Side-chain substitutions in a minibinder directed at a DUF4352 domain

The target is a DUF4352 domain-containing protein from Raineyella antarctica. The site comprises several β-strands together with neighboring loops and short helical segments. The binder is a 63-residue minibinder whose two helices are joined by a long loop.

Target sequence: MEMDVPPSVMPADLIPAGLDTSGSGTKWGFISAQGAVGVFRLPSEESDYCKKANAHLKKSYTVNKLDGFTPYKCVTVAVDNRQGQGTVNMYGLQLLDSEGKAYDSVGLSDDKGWMYSGKNYEGGDTTVYNEGVELSNSGNEFYLNPGAKGKKTLFFKEIPANPAHVWVMPNGGFEQVEAMPVGEL

Starting binder sequence: LSEAERALILKDAFEALMDLVDDNGASSAGGAGADNSPPTPVERLVVQLFAAELRKLAERRRQ

The two are predicted to dock like this:
Amino acid sequence: MEMDVPPSVMPADLIPAGLDTSGSGTKWGFISAQGAVGVFRLPSEESDYCKKANAHLKKSYTVNKLDGFTPYKCVTVAVDNRQGQGTVNMYGLQLLDSEGKAYDSVGLSDDKGWMYSGKNYEGGDTTVYNEGVELSNSGNEFYLNPGAKGKKTLFFKEIPANPAHVWVMPNGGFEQVEAMPVGEL
Amino acid sequence: LSEAERALILKDAFEALMDLVDDNGASSAGGAGADNSPPTPVERLVVQLFAAELRKLAERRRQ
Repeated sequence: MEMDVPPSVMPADLIPAGLDTSGSGTKWGFISAQGAVGVFRLPSEESDYCKKANAHLKKSYTVNKLDGFTPYKCVTVAVDNRQGQGTVNMYGLQLLDSEGKAYDSVGLSDDKGWMYSGKNYEGGDTTVYNEGVELSNSGNEFYLNPGAKGKKTLFFKEIPANPAHVWVMPNGGFEQVEAMPVGEL
Repeated sequence: LSEAERALILKDAFEALMDLVDDNGASSAGGAGADNSPPTPVERLVVQLFAAELRKLAERRRQ
């Protein structure tokens, strides 16, 4: 979309009074190929879904006597598709550090403890396993149609302190757009 | 407009977008369209300005 609306024509009431622009994280924004607009912070505030996912993972490691528990690092992406023309599922994020090392968002079940299957099915405590299934289904079913807005929490095992590039897959793994830093001007 | 003024508009639009999307349980993890309310004219303008400034920023990074 071309930029042909100069800010000098913008009404004073368009800019919210009292808006705090001094946030503590690096702010990122993107536009999908079909016009959805998304924003997120790195680091992100921990969403309720993120808290539930980490609590479940910790419980599963404890109940199943697994070693090597590491909590997820979460990024909550807010998406406004109300003027977009295509579906957004927020398939993933890829963060690159200054040395080109990639840090990809992961699926919840990529951690061995998420739905620890063999022992849980063989007369173990299926309540914890079933909790993981429910969280996976509720957290991974993000399909934002045109005309809607929403948010999704994405998961990482590691997030670099100073990402140099951020690639977004707003709809499936084949659409990739680069997010822009909006708080580092 | 100056670069500083554009940057301020972009930052203000970012926070407004975060507030519009984040605050009222509008999102469903399993469903698109949890909030299908059409944007107000102000929201439409904020999104358009944000998109325009993002495109300008991306153009500058490619230099």

All structures and outcomes here are computed, and none has been confirmed by experiment. Each trial makes one or more substitutions in the best binder so far, called the incumbent, and is compared with it. Substitutions always refer to the binder.

Trial 1. Carrying R6→K, F14→L and M18→L, the binder is predicted to bind more weakly than the incumbent, here the starting design. In the incumbent, F14 of the first helix lies against target K27, V39, F40, R41 and V182, M18 touches target V39, and R6 has no lasting contact. The variant cannot be placed reliably on the target. Leucine may cover too little of the patch under the F14 ring, although the three substitutions cannot be separated.

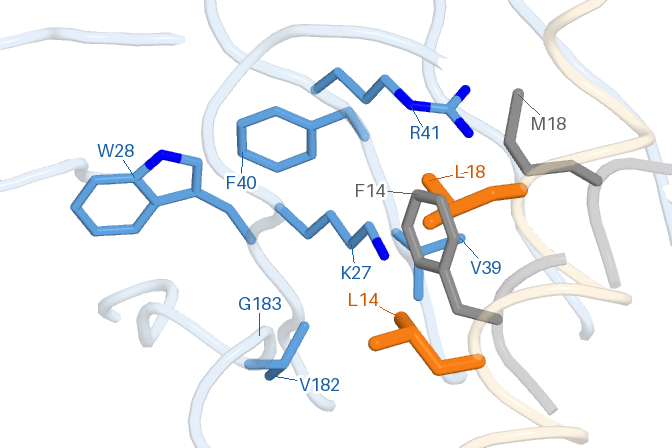
F14→L and M18→L near target K27, V39, R41 and V182, with old side chains in gray, new ones in orange and target residues in blue. These views use one predicted model apiece and draw its polar contacts as dashes; the description keeps to bonds found in a majority of the models.

Trial 2. As a variant of the incumbent, A29→S with D35→S and V42→E is predicted to bind about equally well, and it is not kept. In the binder's loop, S35 gives up the salt bridge to target K149 but retains the packing and the backbone hydrogen bond with that residue. Position 29 goes from resting on target S138 and G139 to grazing Y49, K52 and S138, and E42 loses the valine's contact with target L14. The salt bridge appears dispensable in this combination, perhaps because the main-chain pairing survives.

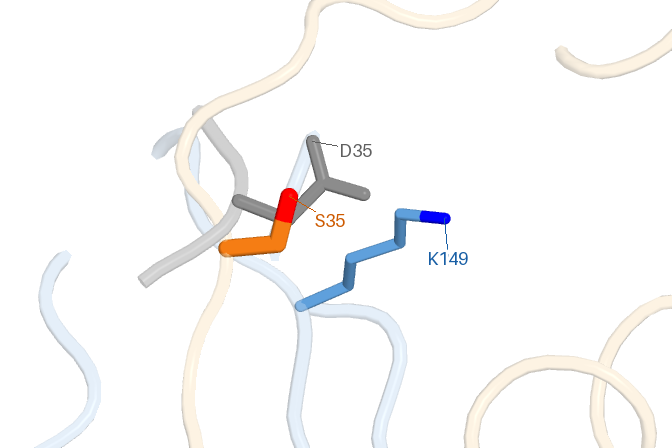
D35→S beside target K149.

Trial 3. The combination of F14→E, G31→V and P39→D is predicted to be unfavorable for binding. No dependable complex emerges. Glutamate replaces the ring that covers target V39, F40 and V182, and a charge is plausibly ill suited to these nonpolar neighbors. The loop may also contribute, since G31, which brushes target Y143, and P39, which rests against target R82, both have unusual backbone preferences.

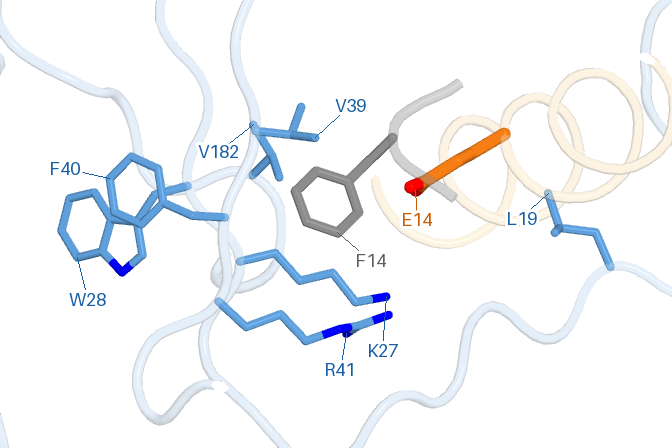
F14→E, with the variant laid onto the earlier design's pose, near target K27, V39, F40, R41 and V182.

Trial 4. With L1→K, D35→P and A51→W, the binder is expected to be much weaker than the incumbent. Its position on the target is uncertain. Proline has no amide hydrogen and restricts the main chain, so it could disturb the backbone pairing with target K149 that both aspartate and serine support. Tryptophan may be too large where A51, in the second helix, meets target I31. L1 has no stable contact to lose.

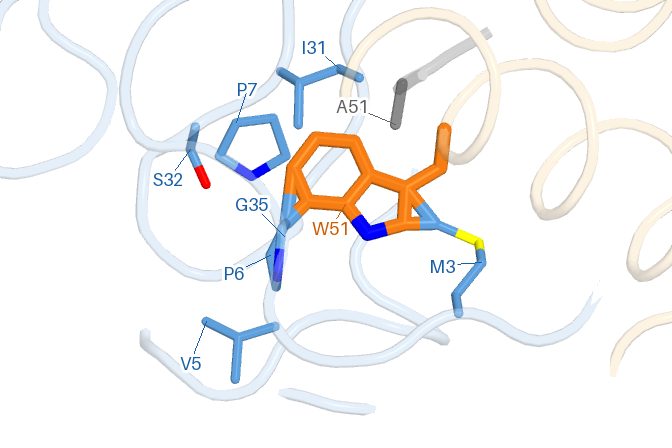
A51→W near target V5, P7, I31 and G35.

Trial 5. The variant bearing K11→F, V47→F and L57→R is predicted to be a far stronger binder and becomes the incumbent. K11 only skims target T21 and V182, whereas F11 lies against target K27, W28, V39, R41 and V182. A ring plausibly suits this patch because it can cover both the valines and the aliphatic stems of the basic residues. F47 keeps the contact with target V37 and extends to D80 and Q83, while R57, like the leucine, touches target M180. The binder also shifts: its L8 gains target K27, V182 and G183, and its F14 leaves K27. The gain belongs to the three substitutions jointly.

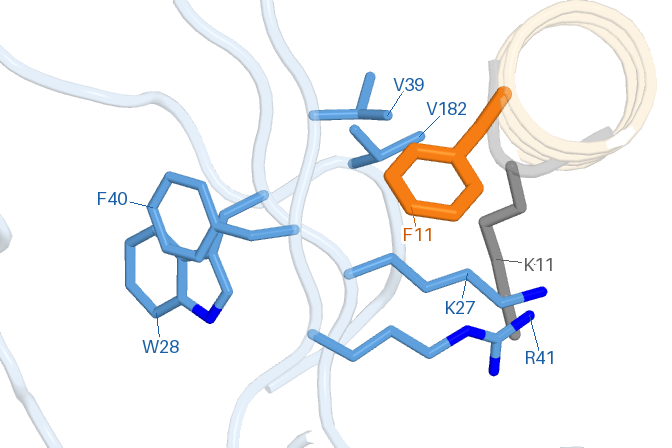
K11→F, with the old binder laid onto the new pose, among target K27, W28, V39, R41 and V182.

Trial 6. Together, E15→G, D19→T and F50→L are predicted to be strongly unfavorable for binding. Two salt bridges disappear, from binder E15 to target R41 and from binder D19 to target K151. F50 sits against target V37, V39 and V182, but the smaller leucine only grazes the first two. Lost charge pairing, poorer nonpolar coverage and a helix loosened by glycine could each contribute.

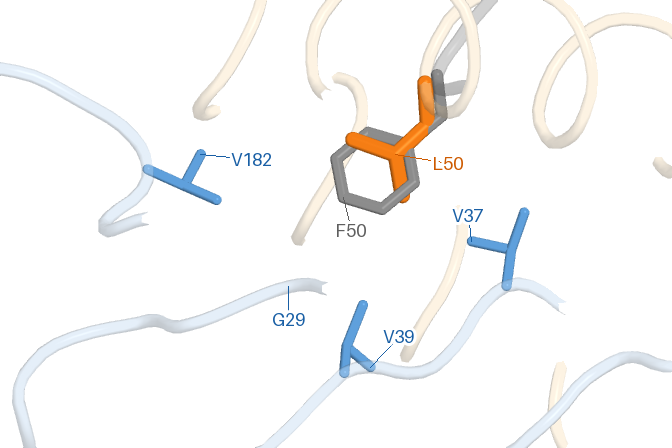
F50→L near target G29, V37, V39 and V182.

Trial 7. Carrying A7→R alone, the binder is predicted to be far weaker than the incumbent. Alanine makes only glancing contact with target V182, and arginine does no more with target E184 and L185. The binder nevertheless moves, its L8 leaving target K27 and V182 and its F11 leaving target W28. The long side chain may not fit the incumbent's arrangement, though its own contacts do not explain so large an effect.

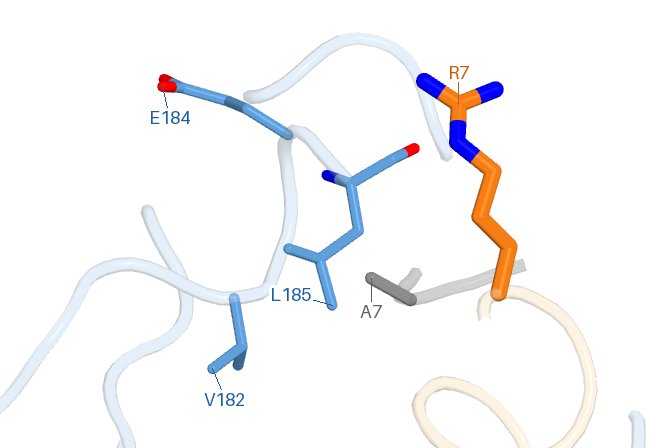
A7→R near target V182, E184 and L185.

Trial 8. As a variant of the incumbent, L8→M is expected to be a similarly effective binder and is not adopted. Methionine retains target V182 and G183 but loses K27, while binder I9, L10 and A13 gain contacts with target A12, P11 and I15, respectively. Either nonpolar side chain seems adequate here.

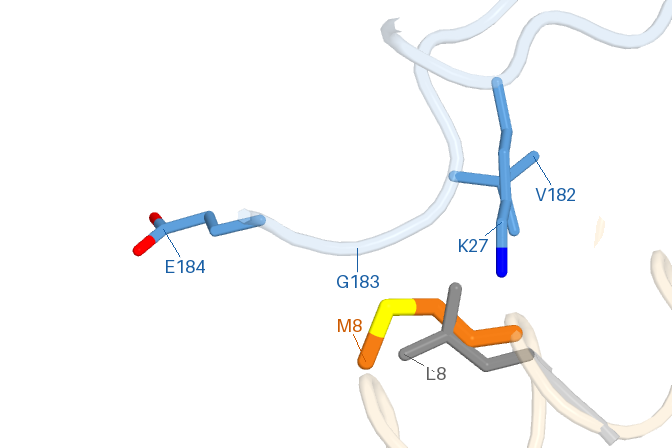
L8→M near target K27, V182 and G183.

Trial 9. M18→F is predicted to be favorable for binding, and the variant becomes the incumbent. In the shifted arrangement, M18 lies across target A78, V79, D80, K149 and G150. Phenylalanine keeps all of these and adds packing and a backbone hydrogen bond with target K151, although binder E43 loses a salt bridge to target K149. The small side chain of target A78 and the absence of one at G150 probably leave a surface that a flat ring covers well.

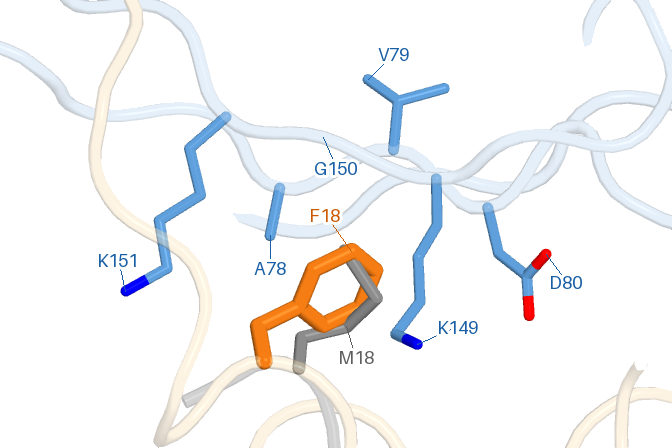
M18→F against target A78, V79, D80, K149, G150 and K151.

Trial 10. With F14→M, the binder is predicted to be little different from the incumbent, which stands. F14 now touches target V37, G38, V39 and D80, and methionine retains only V37. Binder F11 and F50 gain target F40 and G29, respectively, which may compensate. Position 14 seems not to need a ring now that F11 occupies its original patch.

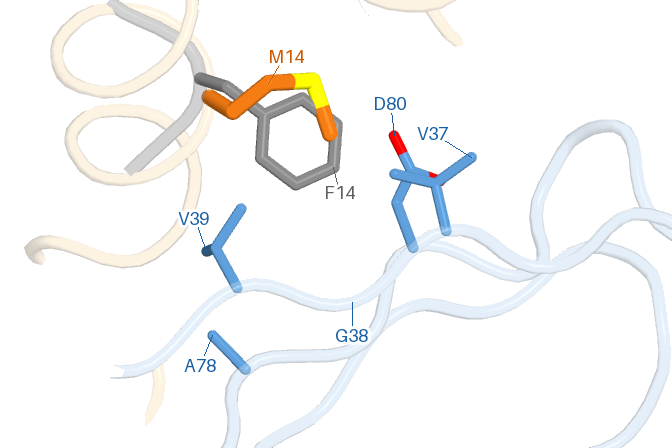
F14→M near target V37, G38, V39 and D80.

Trial 11. The variant with R6→Q, A26→E and R44→L is modelled as binding about as well as the incumbent and is set aside. Q6 still touches target P7 but loses the arginine's hydrogen bond to that residue's backbone and its contact with target M10. L44 settles against target Q83, which R44 only brushes. E26 gains a contact that the alanine lacks, but with the like-charged target D48. These effects may be small or may cancel.

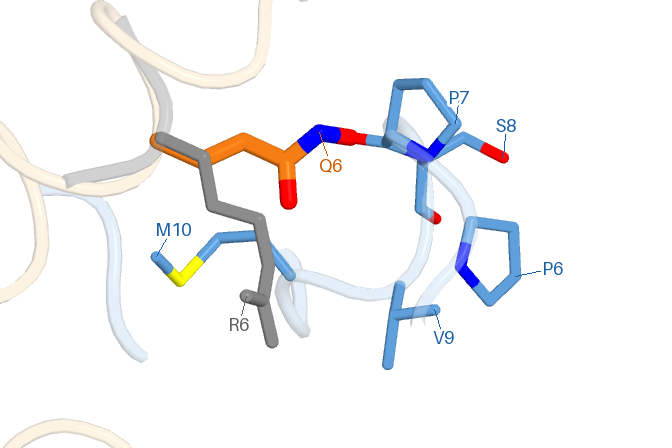
R6→Q beside the target segment from P6 to M10.

Trial 12. A58→M is predicted to be neutral for binding and is not carried forward. Both side chains touch target M180 from the end of the second helix. The added length finds no new partner, which may be why it brings no benefit.

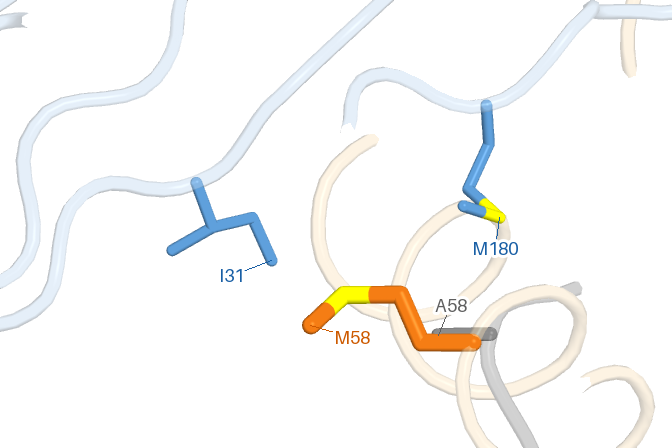
A58→M near target I31 and M180.

Trial 13. Carrying F11→T, the binder is predicted to be much weaker than the incumbent. Without the ring against target K27, V39, R41 and V182, it has no reliable placement. Threonine is short, polar and poorly suited to a helix, and it presumably cannot span the patch. This single substitution shows how much the modelled interface depends on F11, without measuring its share of the gain in trial 5.

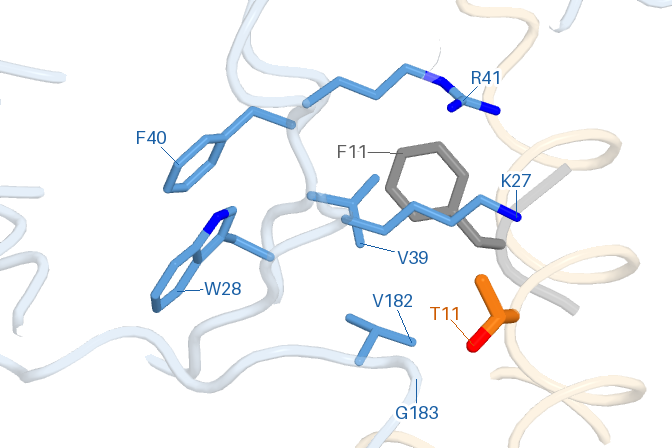
F11→T near target K27, V39, R41 and V182.

Trial 14. As a variant of the incumbent, F11→T with D23→R and F50→I is expected to be a far weaker binder. Again the complex is ill defined. In the incumbent, D23 hydrogen-bonds to target S47 and T153 and lies against target K151, where arginine might be repelled, and F50 covers target V37, V39 and V182. Since F11→T alone causes a large predicted loss, little can be concluded about the other two.

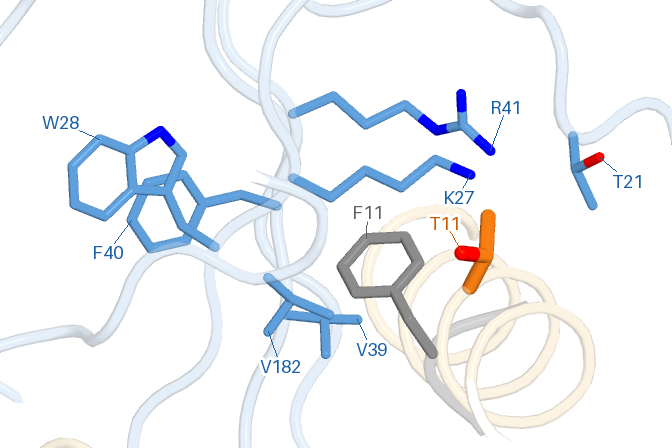
F11→T, with the variant laid onto the earlier design's pose, near target K27, V39, R41 and V182.

Trial 15. The combination of F18→I, G25→L and V42→I is predicted to be unfavorable for binding. I18 holds target A78, V79 and D80 but loses K149, G150 and K151, including the backbone hydrogen bond, and binder V21 also leaves target G150 and K151. L25 loses the glycine's faint contacts with target Y49, S138 and G139, while I42 preserves the contact with target L14. The shorter reach of isoleucine at position 18 is a plausible cause, though not an isolated one.

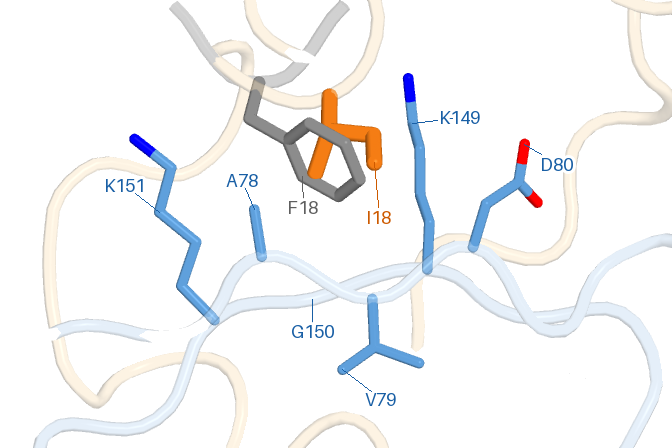
F18→I near target A78, V79, D80, K149, G150 and K151.

The best design overall is that of trial 9, which carries K11→F, M18→F, V47→F and L57→R. Its interface is modelled with confidence, and it is predicted to bind far better than the starting design.

Final binder sequence: LSEAERALILFDAFEALFDLVDDNGASSAGGAGADNSPPTPVERLVFQLFAAELRKRAERRRQ

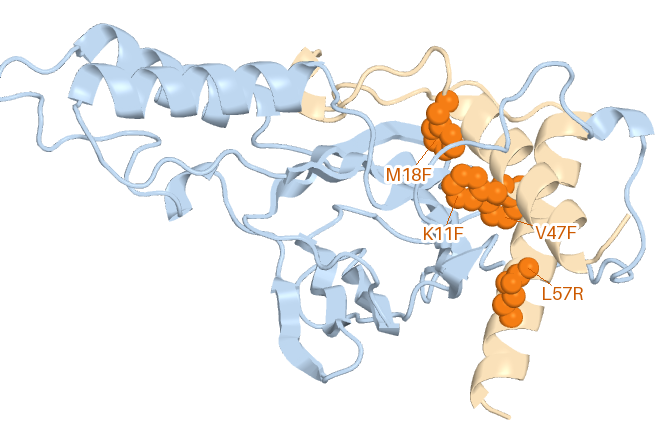
The whole final complex, with the target in pale blue, the binder in pale orange and side chains that differ from the start as orange spheres.

The predictions favor a binder that lays aromatic rings across the target's strands. The clearest cases are F11, over target K27, V39, R41 and V182, and F18, spanning target A78–D80 and K149–K151. F47 and F50 beside target V37 also appear useful, as does acidic E15 beside target R41, although these are tested only in combination. The modelled loop pairs its backbone with target K149 and K151, and that pairing seems worth preserving. Methionine is tolerated at binder positions 8, 14 and 58 with no clear gain. The predictions argue against threonine at position 11 and arginine in place of the small A7 and, less directly, against smaller side chains at 18 and 50, proline at 35 and tryptophan at 51.